The chemical problem at this site is how to bind a surface crowded with charge. The target, a phage head-tail adaptor from Staphylococcaceae, presents short strands and loops where lysines and arginines sit among acidic residues and a few hydrophobic side chains. The binder is a 114-residue nanobody.

Target sequence: MAYHFNSRIEIIKEVEGDDDFLPGGGGTVDKTIAKPWADVRTIKGSEYADLGTTVNEYPIRFIIRYREGIENAHFVKYGKRKYNIKSVTNDNGRNQTLTIFAISKFM

Starting nanobody: QVQLVESGGGLVQVGGSLRLSCVVSGSISGLGVMGWYRQAPGKRREMVADIFDDGSTDYAGSVKGRFTISRDNAKKTSYLQMNNVKPEDTGVYYCRLDGVKSYWGQGTQVTVSS

Predicted starting complex, target first:
């Protein structure tokens, strides 16, 4: 089970903007809280067998080295997409790697 | 109860240098991202620099090459070294901690004079 942590991803927390700081004031803004290296595992083409479907989601898995502080309320920014985290799994419970399952919608 | 306390602000001449410090006190699980923001009179508060727990950094374009952020996790402290300061660097500088929760310091005034 060899991992290749060769892709940089960003872990994003949405924070409240305010009138005095952060772009987007008055709403929520994205704040990067970590920039780990990941093995990015895209979903197989067979799971997208019908590209003409009404499904408009891009599921993806990110495997990173174990760390604390990543929660389902966070997001992953990778490439030009922002993915909603659906689960964070401590692989084998041994604090070695995390598997992040995440989904982005079509733009 | 987490508190962030800035120090090191003051008056500095154009082209000079100043070092700001931010000490995190209180009980916290992991430090997360330590950052510096600033607010000039009449402007929105802007990001100046972030340092992540792995030591990587991000800077605002206006300060790249002049400012350096660093951290000492044992002392729960971040530093902002400001070199070759310009009048547009004048403002209140705030440290920020982004972990499970986010926290602001009270701010320290930096005034760049000619």
């Amino acid at each position: 089970m060899a991992y290749h942590f060769n892709s940089r991803i960003e872990i994003i927390k949405e924070v409240e903007g305010d009138d005095d700081f952060l772009p987007g004031g008055g709403g929520t803004v994205d704040k990067t809280i970590a920039k780990p290296w990941a093995d990015v595992r895209t979903i197989k083409g067979s799971e997208y067998a019908d590209l003409g479907t009404t499904v408009n989601e891009y599921p993806i898995r990110f495997i990173i080295r174990y760390r604390e502080g990543i929660e389902n309320a966070h997001f992953v920014k990778y490439g030009k997409r922002k993915y909603n985290i659906k689960s964070v799994t401590n692989d084998n419970g041994r604090n070695q790697t995390l598997t992040i399952f995440a989904i982005s919608k079509f733009m | 109860q987490v508190q962030l306390v800035e120090s090191g602000g003051g008056l500095v001449q154009v082209g000079g240098s100043l070092r700001l410090s931010c000490v995190v006190s209180g009980s916290i699980s992991g430090l997360g991202v330590m950052g510096w923001y600033r607010q000039a009179p009449g402007k929105r508060r802007e990001m100046v620099a972030d340092i992540f727990d792995d030591g990587s950094t991000d800077y605002a374009g206006s300060v790249k090459g002049r400012f350096t952020i660093s951290r000492d996790n044992a002392k729960k402290t971040s530093y902002l070294q400001m070199n070759n300061v310009k009048p547009e660097d004048t403002g209140v500088y705030y440290c920020r901690l982004d972990g499970v929760k986010s926290y602001w310091g009270q701010g320290t005034q930096v005034t760049v004079s000619s």

All structures and binding changes described here are computational predictions, and none comes from an experiment. Numbering runs sequentially along each chain rather than following an antibody scheme. Mutations are always in the nanobody, and residues on the other side are marked as the target's.

In the starting model, the nanobody's F52 lies across the target stretch T32 to K35, with CDR2 aspartates reaching nearby basic residues. CDR3 meets target K13 and K31, and framework W104 rests against target F21. This design is the current lead until a mutant beats it.

The first mutant is D54E+V100A. D54 in CDR2 forms a salt bridge with target R8, and V100 in CDR3 makes a backbone hydrogen bond to target K13. Predicted binding is essentially unchanged, so the start remains the lead. E54 keeps the bridge and also contacts target K35, but A100 only grazes target K13, and S56 loses its hydrogen bond to target R8. Gains and losses may cancel.

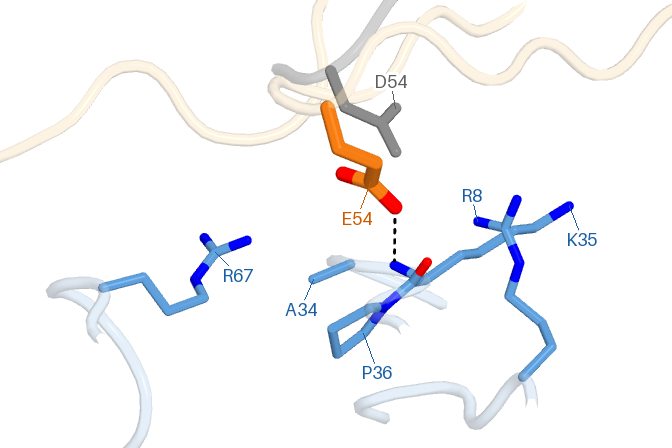
D54E near target R8, K35 and R67, with the old side chain in gray, the new one in orange and target residues in blue. The close-ups each come from a single predicted structure, whose polar contacts are dashed; some don't hold up in repeat predictions, and the text doesn't count them.

G32L+V100A pairs the same CDR3 mutation with one in CDR1, where G32 has no consistent target contact. The modelled interaction gets much stronger, and this becomes the current lead. L32 settles against target I33, R67 and G69, while A100 only brushes the surface. Leucine plausibly buries hydrophobic surface that glycine leaves uncovered, although neither mutation is tested alone.

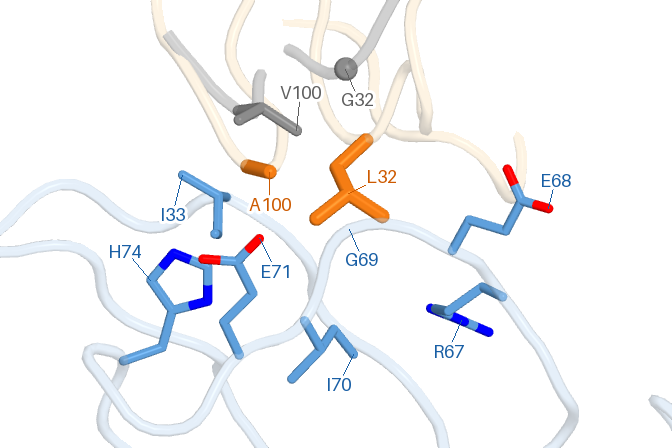
G32L+V100A with target I33, R67, G69 and E71.

D54E now goes in by itself, again replacing the aspartate paired with target R8. It is predicted to improve binding and is carried forward. E54 holds the bridge and reaches target K35, and CDR3 gains salt bridges from R96 to target D19 and from D98 to target K13, though a few contacts lapse elsewhere. The extra methylene probably helps the acid fit between two basic residues. Its earlier neutral showing suggests that the benefit depends on the surrounding sequence.

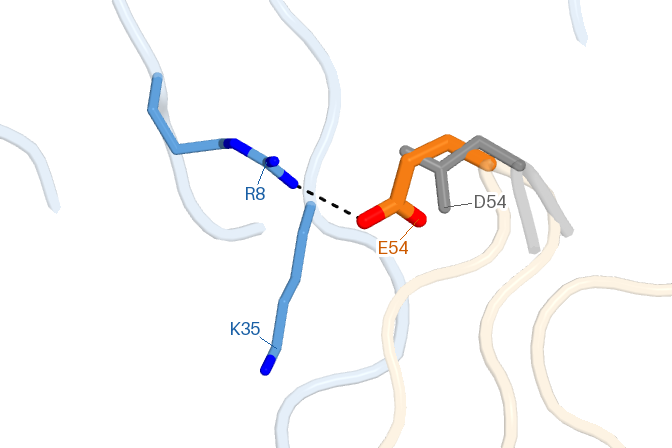
D54E beside target R8 and K35.

F52I+E54D changes the ring covering target T32, I33, A34 and K35 and shortens the acid at target R8 again. The result is a large predicted loss, with no reliable binding mode. The reversion undoes a gain, but designs with D54 have docked before, which casts suspicion on F52I. A branched aliphatic side chain may be unable to cover the strand as a flat ring does.

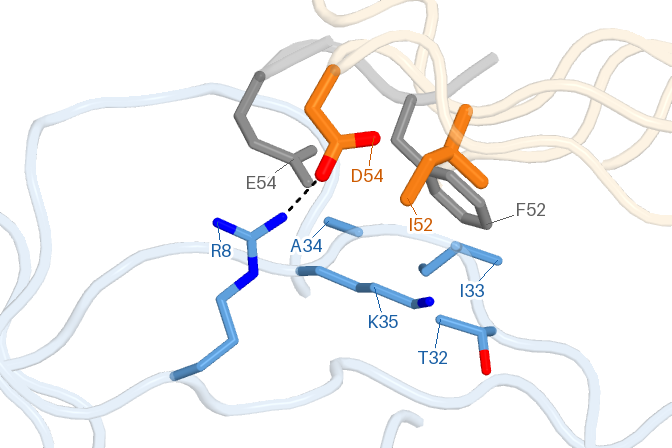
F52I+E54D with target R8 and the stretch T32 to K35.

S29D alters a CDR1 serine that only skims target E68 and G69. The modelled interaction stays about the same, and the lead is retained. D29 sits near the like charge of target E68, and CDR3 trades some contacts for others. This edge position may be exposed enough for water to soften the repulsion.

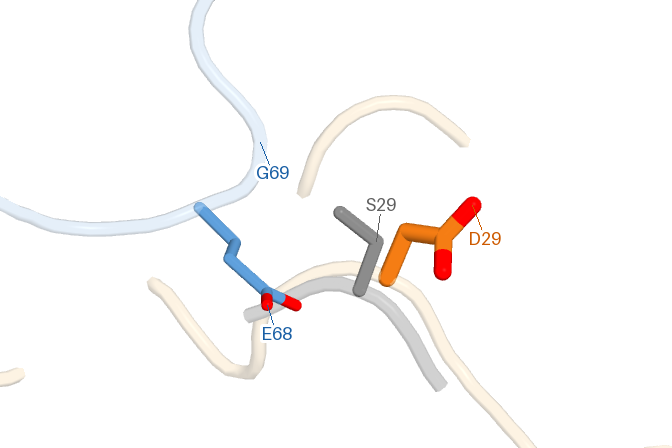
S29D near target E68 and G69.

D50P+D53P replaces two CDR2 aspartates: D50, here only lightly touching target K31, and D53, which pairs with target R67. Predicted binding falls sharply, and the complex cannot be placed with confidence. Both charges are gone, and proline restricts the backbone on either side of F52, so lost pairing and loop distortion are both plausible causes.

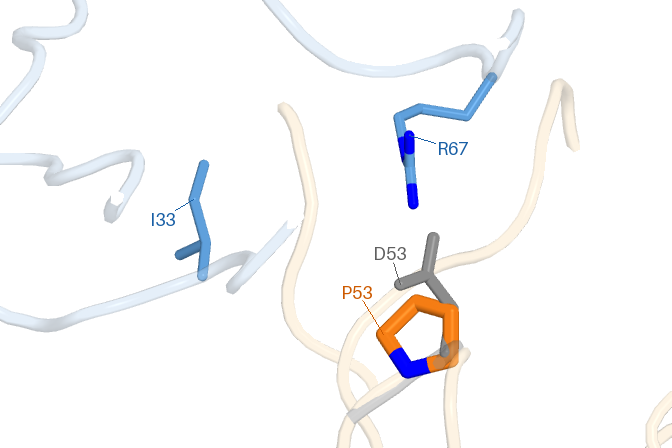
D53P laid onto the earlier design's pose, with target I33 and R67.

G99L adds a side chain to the CDR3 glycine whose backbone hydrogen-bonds to target K13. The modelled interaction gets weaker. That bond survives and a few new contacts appear elsewhere, so the contacts do not explain the loss. The loop may depend on glycine's conformational freedom.

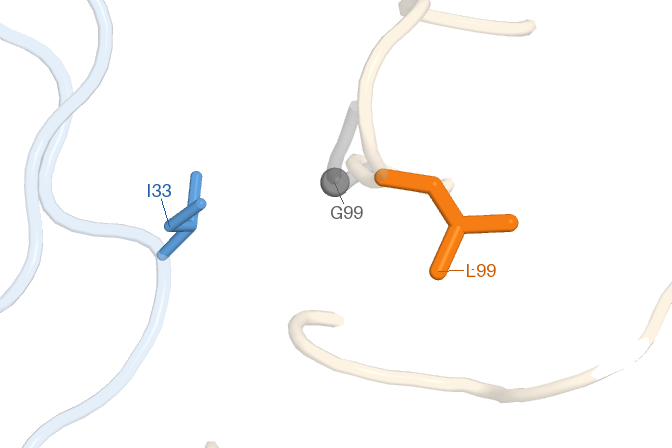
G99L with target I33.

In R96F+G99K, the same glycine changes along with R96, which pairs with target D19 but lies close to the positive charges of target K13 and K31. This is predicted to impair binding. F96 leans on target K31, while K99 makes only marginal contact with target K13. Losing the salt bridge, losing glycine or adding a lysine near another lysine could each contribute.

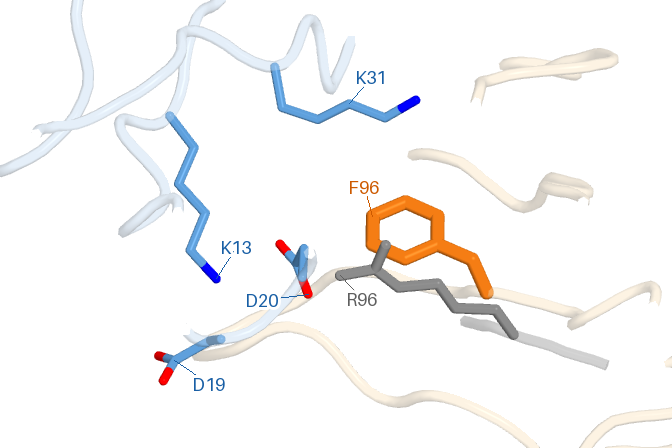
R96F among target K13, D19, D20 and K31.

F52W+D98T enlarges the ring over target T32 to K35 and removes the CDR3 acid bridging target K13 and K31. A large predicted loss follows, and no trustworthy pose emerges. Tryptophan may be too bulky, or the lysines may need their counter-charge. This mutant cannot separate the two.

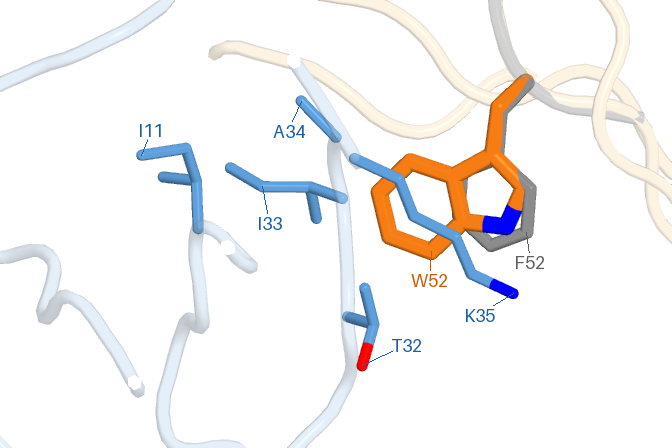
F52W laid onto the earlier design's pose, with target I11 and T32 to K35.

F52K+G99Q replaces that same ring and the glycine bonded to target K13. The modelled interaction becomes far weaker, again without a dependable pose. Lysine probably suits the position poorly, since it brings a positive charge toward target K35 and offers no flat face, but changing G99 may carry its own cost.

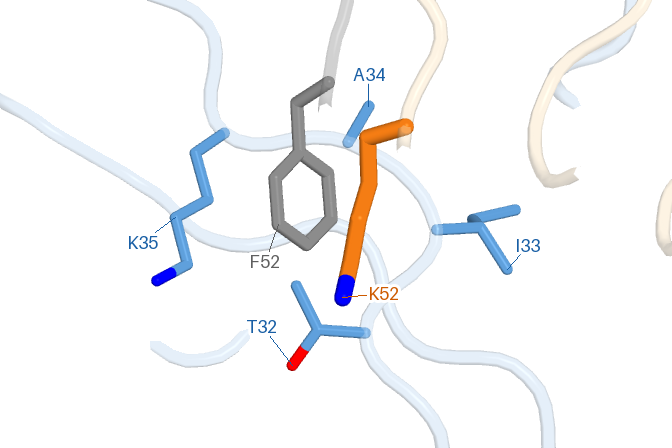
F52K beside target T32, I33, A34 and K35.

D58E lengthens the CDR2 acid paired with target K35. There is no appreciable predicted change, and the lead keeps D58. E58 makes the same salt bridge, suggesting that the flexible lysine accommodates either length.

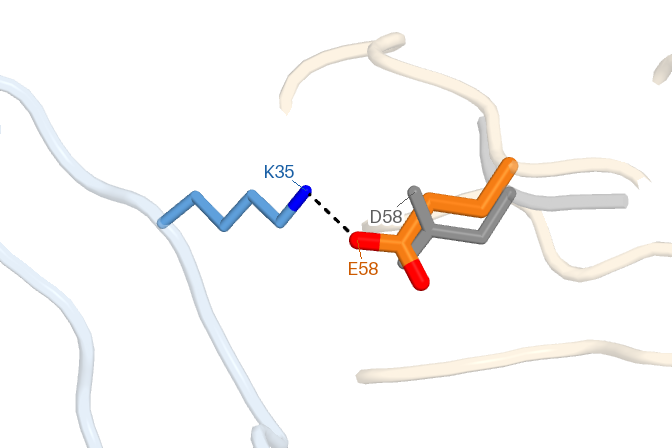
D58E and target K35.

E54R+S102L reverses the charge facing target R8 and K35 and replaces a CDR3 serine that hydrogen-bonds to target K13. It is predicted to impair binding severely, leaving the docking uncertain. An arginine between two positive residues is a likely source of repulsion, and leucine cannot supply the serine's hydroxyl.

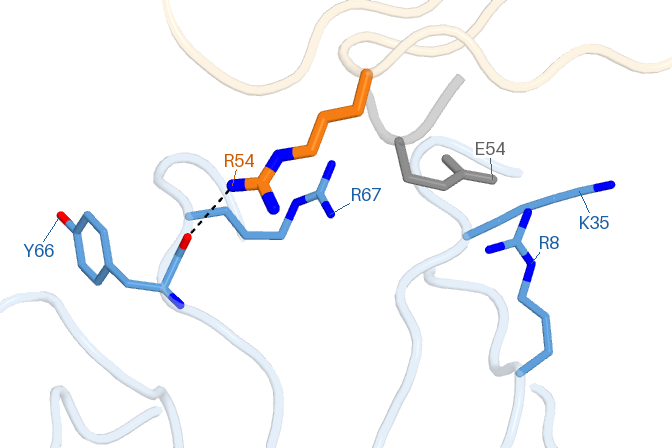
E54R with target R8, K35, Y66 and R67.

G30Y+V33L changes two CDR1 residues: G30, which just grazes target E68, and V33, which rests on target I33. The pair gives a predicted gain and becomes the current lead. Y30 lies against target R67 and E68, and L33 keeps the contact with target I33. S29 gains a hydrogen bond to target E68 and L32 reaches target A34, while R96 loses its bridge to target D19. The tyrosine's added surface is an attractive explanation, though the mutations are not separated.

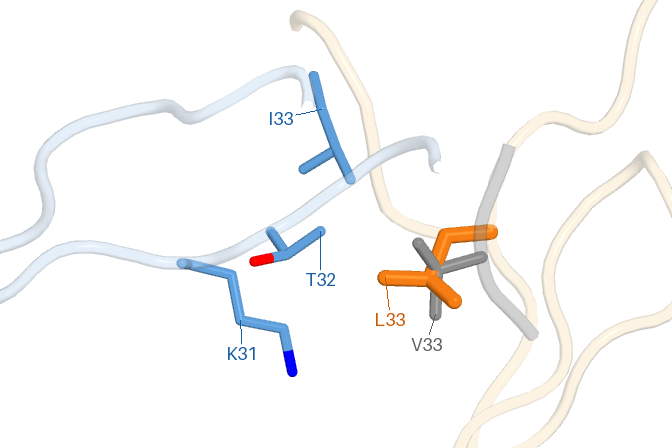
V33L against target K31, T32 and I33.

L32I+A100G alters the leucine touching target I33, A34 and G69 and the alanine now resting on target E71. The modelled interaction weakens greatly. I32 keeps those neighbours and adds target E68, but G100 only skims the surface, and D98 loses its bridge to target K13. Glycine may loosen CDR3, or isoleucine's branching near the backbone may strain CDR1. The contacts alone hardly account for so large a drop.

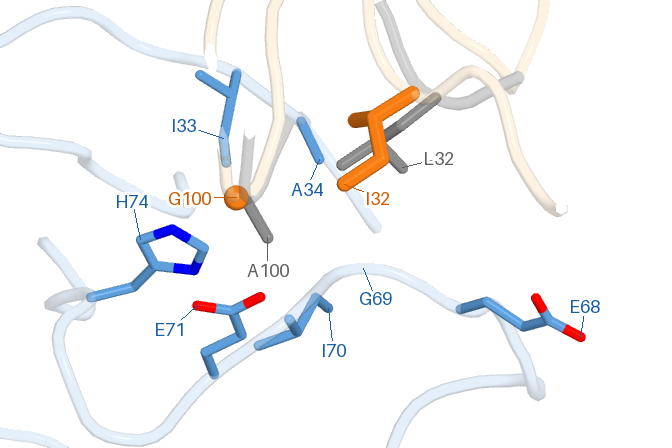
L32I+A100G with target I33, A34, G69 and E71.

L33A+T57A trims the leucine on target I33 and a CDR2 threonine with no persistent target contact. Predicted binding holds roughly level, so the lead stands. A33 still touches target I33, and A57 stays out of contact. Some polar bonds to target K13 and K31 give way to packing around K31. Position 33 apparently needs little bulk, which hints that Y30 supplies more of the earlier gain.

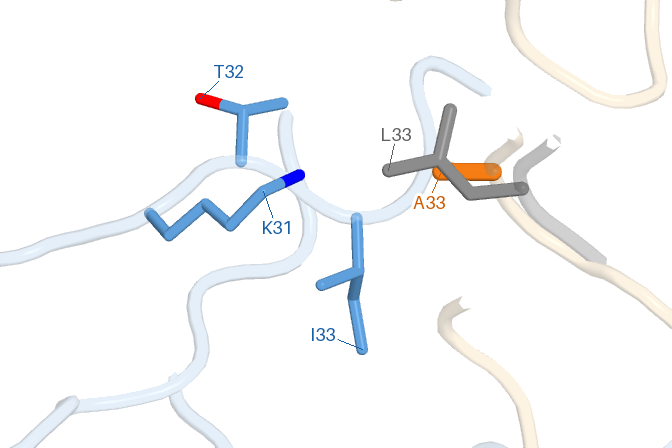
L33A near target K31, T32 and I33.

L32A+G99L shortens the leucine against target I33, A34 and G69 and replaces the glycine bonded to target K13. The predicted loss is large, and the model finds no convincing arrangement. G99L alone causes a smaller loss in an earlier lead, so removing the leucine's hydrophobic contact probably adds to the damage.

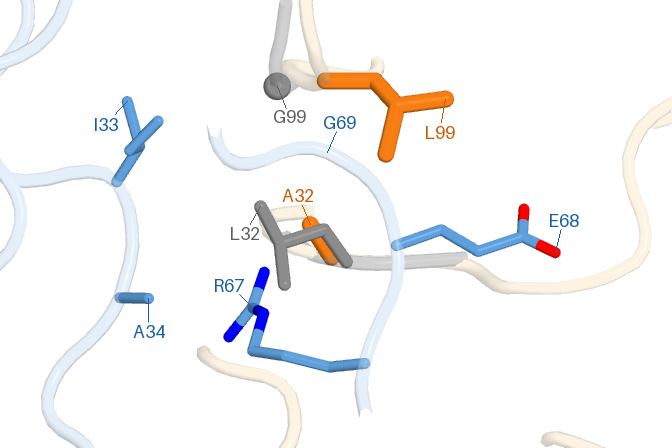
L32A+G99L with target I33, A34 and R67 to G69.

D58Y+S102E replaces the acid paired with target K35 and the serine bonded to target K13. The modelled interaction gets much weaker. Y58 offers target K35 a hydrogen bond in place of a salt bridge, E102 finds no stable partner, and L33 comes away from target I33. Opposite charge alone seems insufficient at position 102, where the side chain must also be placed to meet the lysine.

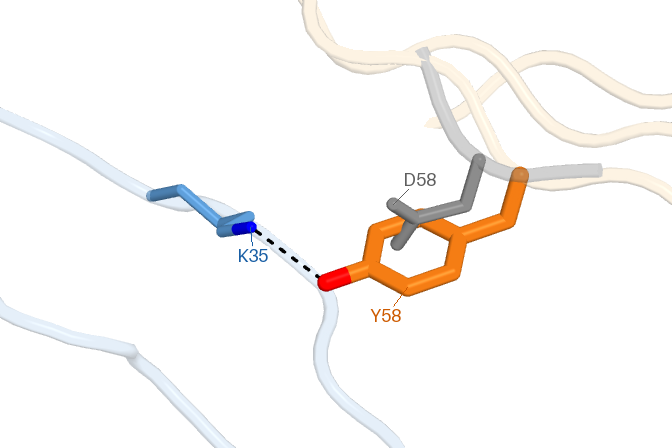
D58Y and target K35.

D58H+R96E also removes the acid at target K35, while reversing the arginine close to target K13 and K31. The combination is predicted to impair binding. H58 loses steady contact with the target. E96 and D98 both pair with target K31, but D50 loses its own bridge to that lysine and W104 leaves target F21. The new acid may merely compete for an occupied partner while target K35 loses one.

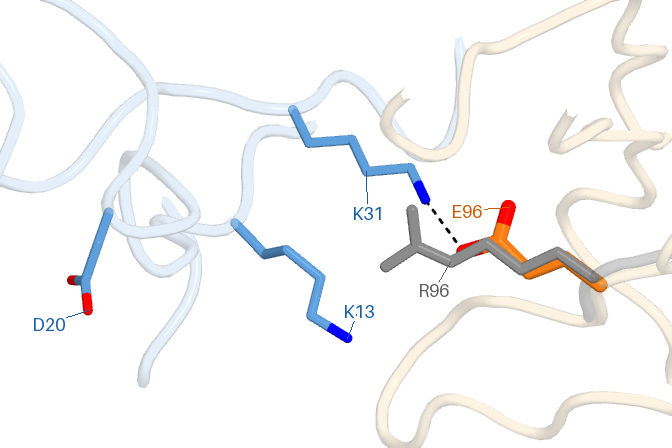
R96E with target K13, D20 and K31.

L33W puts a large ring in place of the leucine touching target I33. The outcome is a predicted loss. W33 contacts both target K31 and I33, but R96 moves away from the target lysines and A100 loses its contact with target E71. Since valine, leucine and alanine all fit here, tryptophan probably crowds the interface and displaces CDR3.

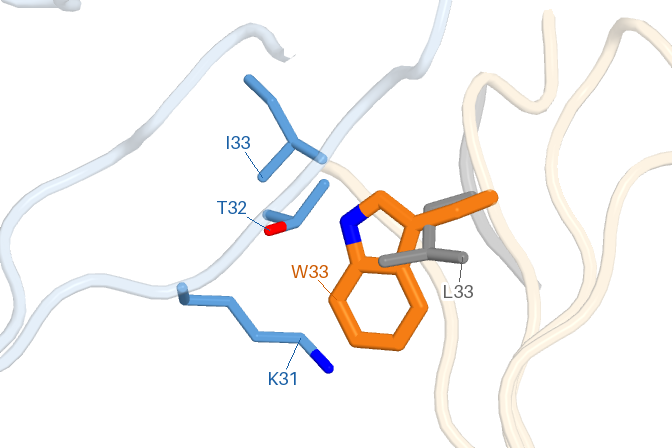
L33W against target K31, T32 and I33.

The best design overall is G30Y+G32L+V33L+D54E+V100A. Its predicted binding is far stronger than that of the start, although the modelled interface is only moderately confident.

Final nanobody: QVQLVESGGGLVQVGGSLRLSCVVSGSISYLLLMGWYRQAPGKRREMVADIFDEGSTDYAGSVKGRFTISRDNAKKTSYLQMNNVKPEDTGVYYCRLDGAKSYWGQGTQVTVSS

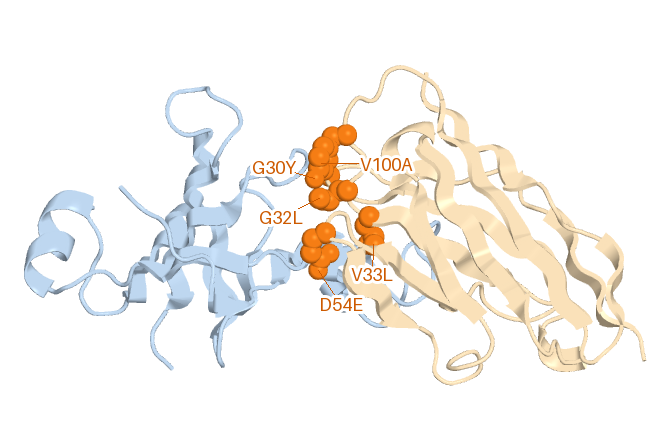
The final complex, with the target in pale blue, the nanobody in pale orange and the side chains that differ from the start as orange spheres.

For this target, the predictions favor a hydrophobic centre surrounded by well-placed polar groups. The centre consists of F52 across target T32 to K35, L32 against target I33, A34 and G69, and a small or medium aliphatic residue at position 33. Y30 extends it over target R67 and E68. Around it, acids meet the target's bases: E54 at R8, aspartate or glutamate 58 at K35, D53 at R67, D50 at K31 and D98 at K13. In CDR3, the models favor keeping G99 and S102 for hydrogen bonds to target K13, and A100 beside target E71.

The clearest things to avoid are tryptophan at 33 and leucine at 99, each a predicted loss on its own. Paired mutations also argue, less directly, against replacing F52, shrinking or reshaping L32, putting prolines into CDR2, and removing or reversing the acids that face the target's lysines and arginines.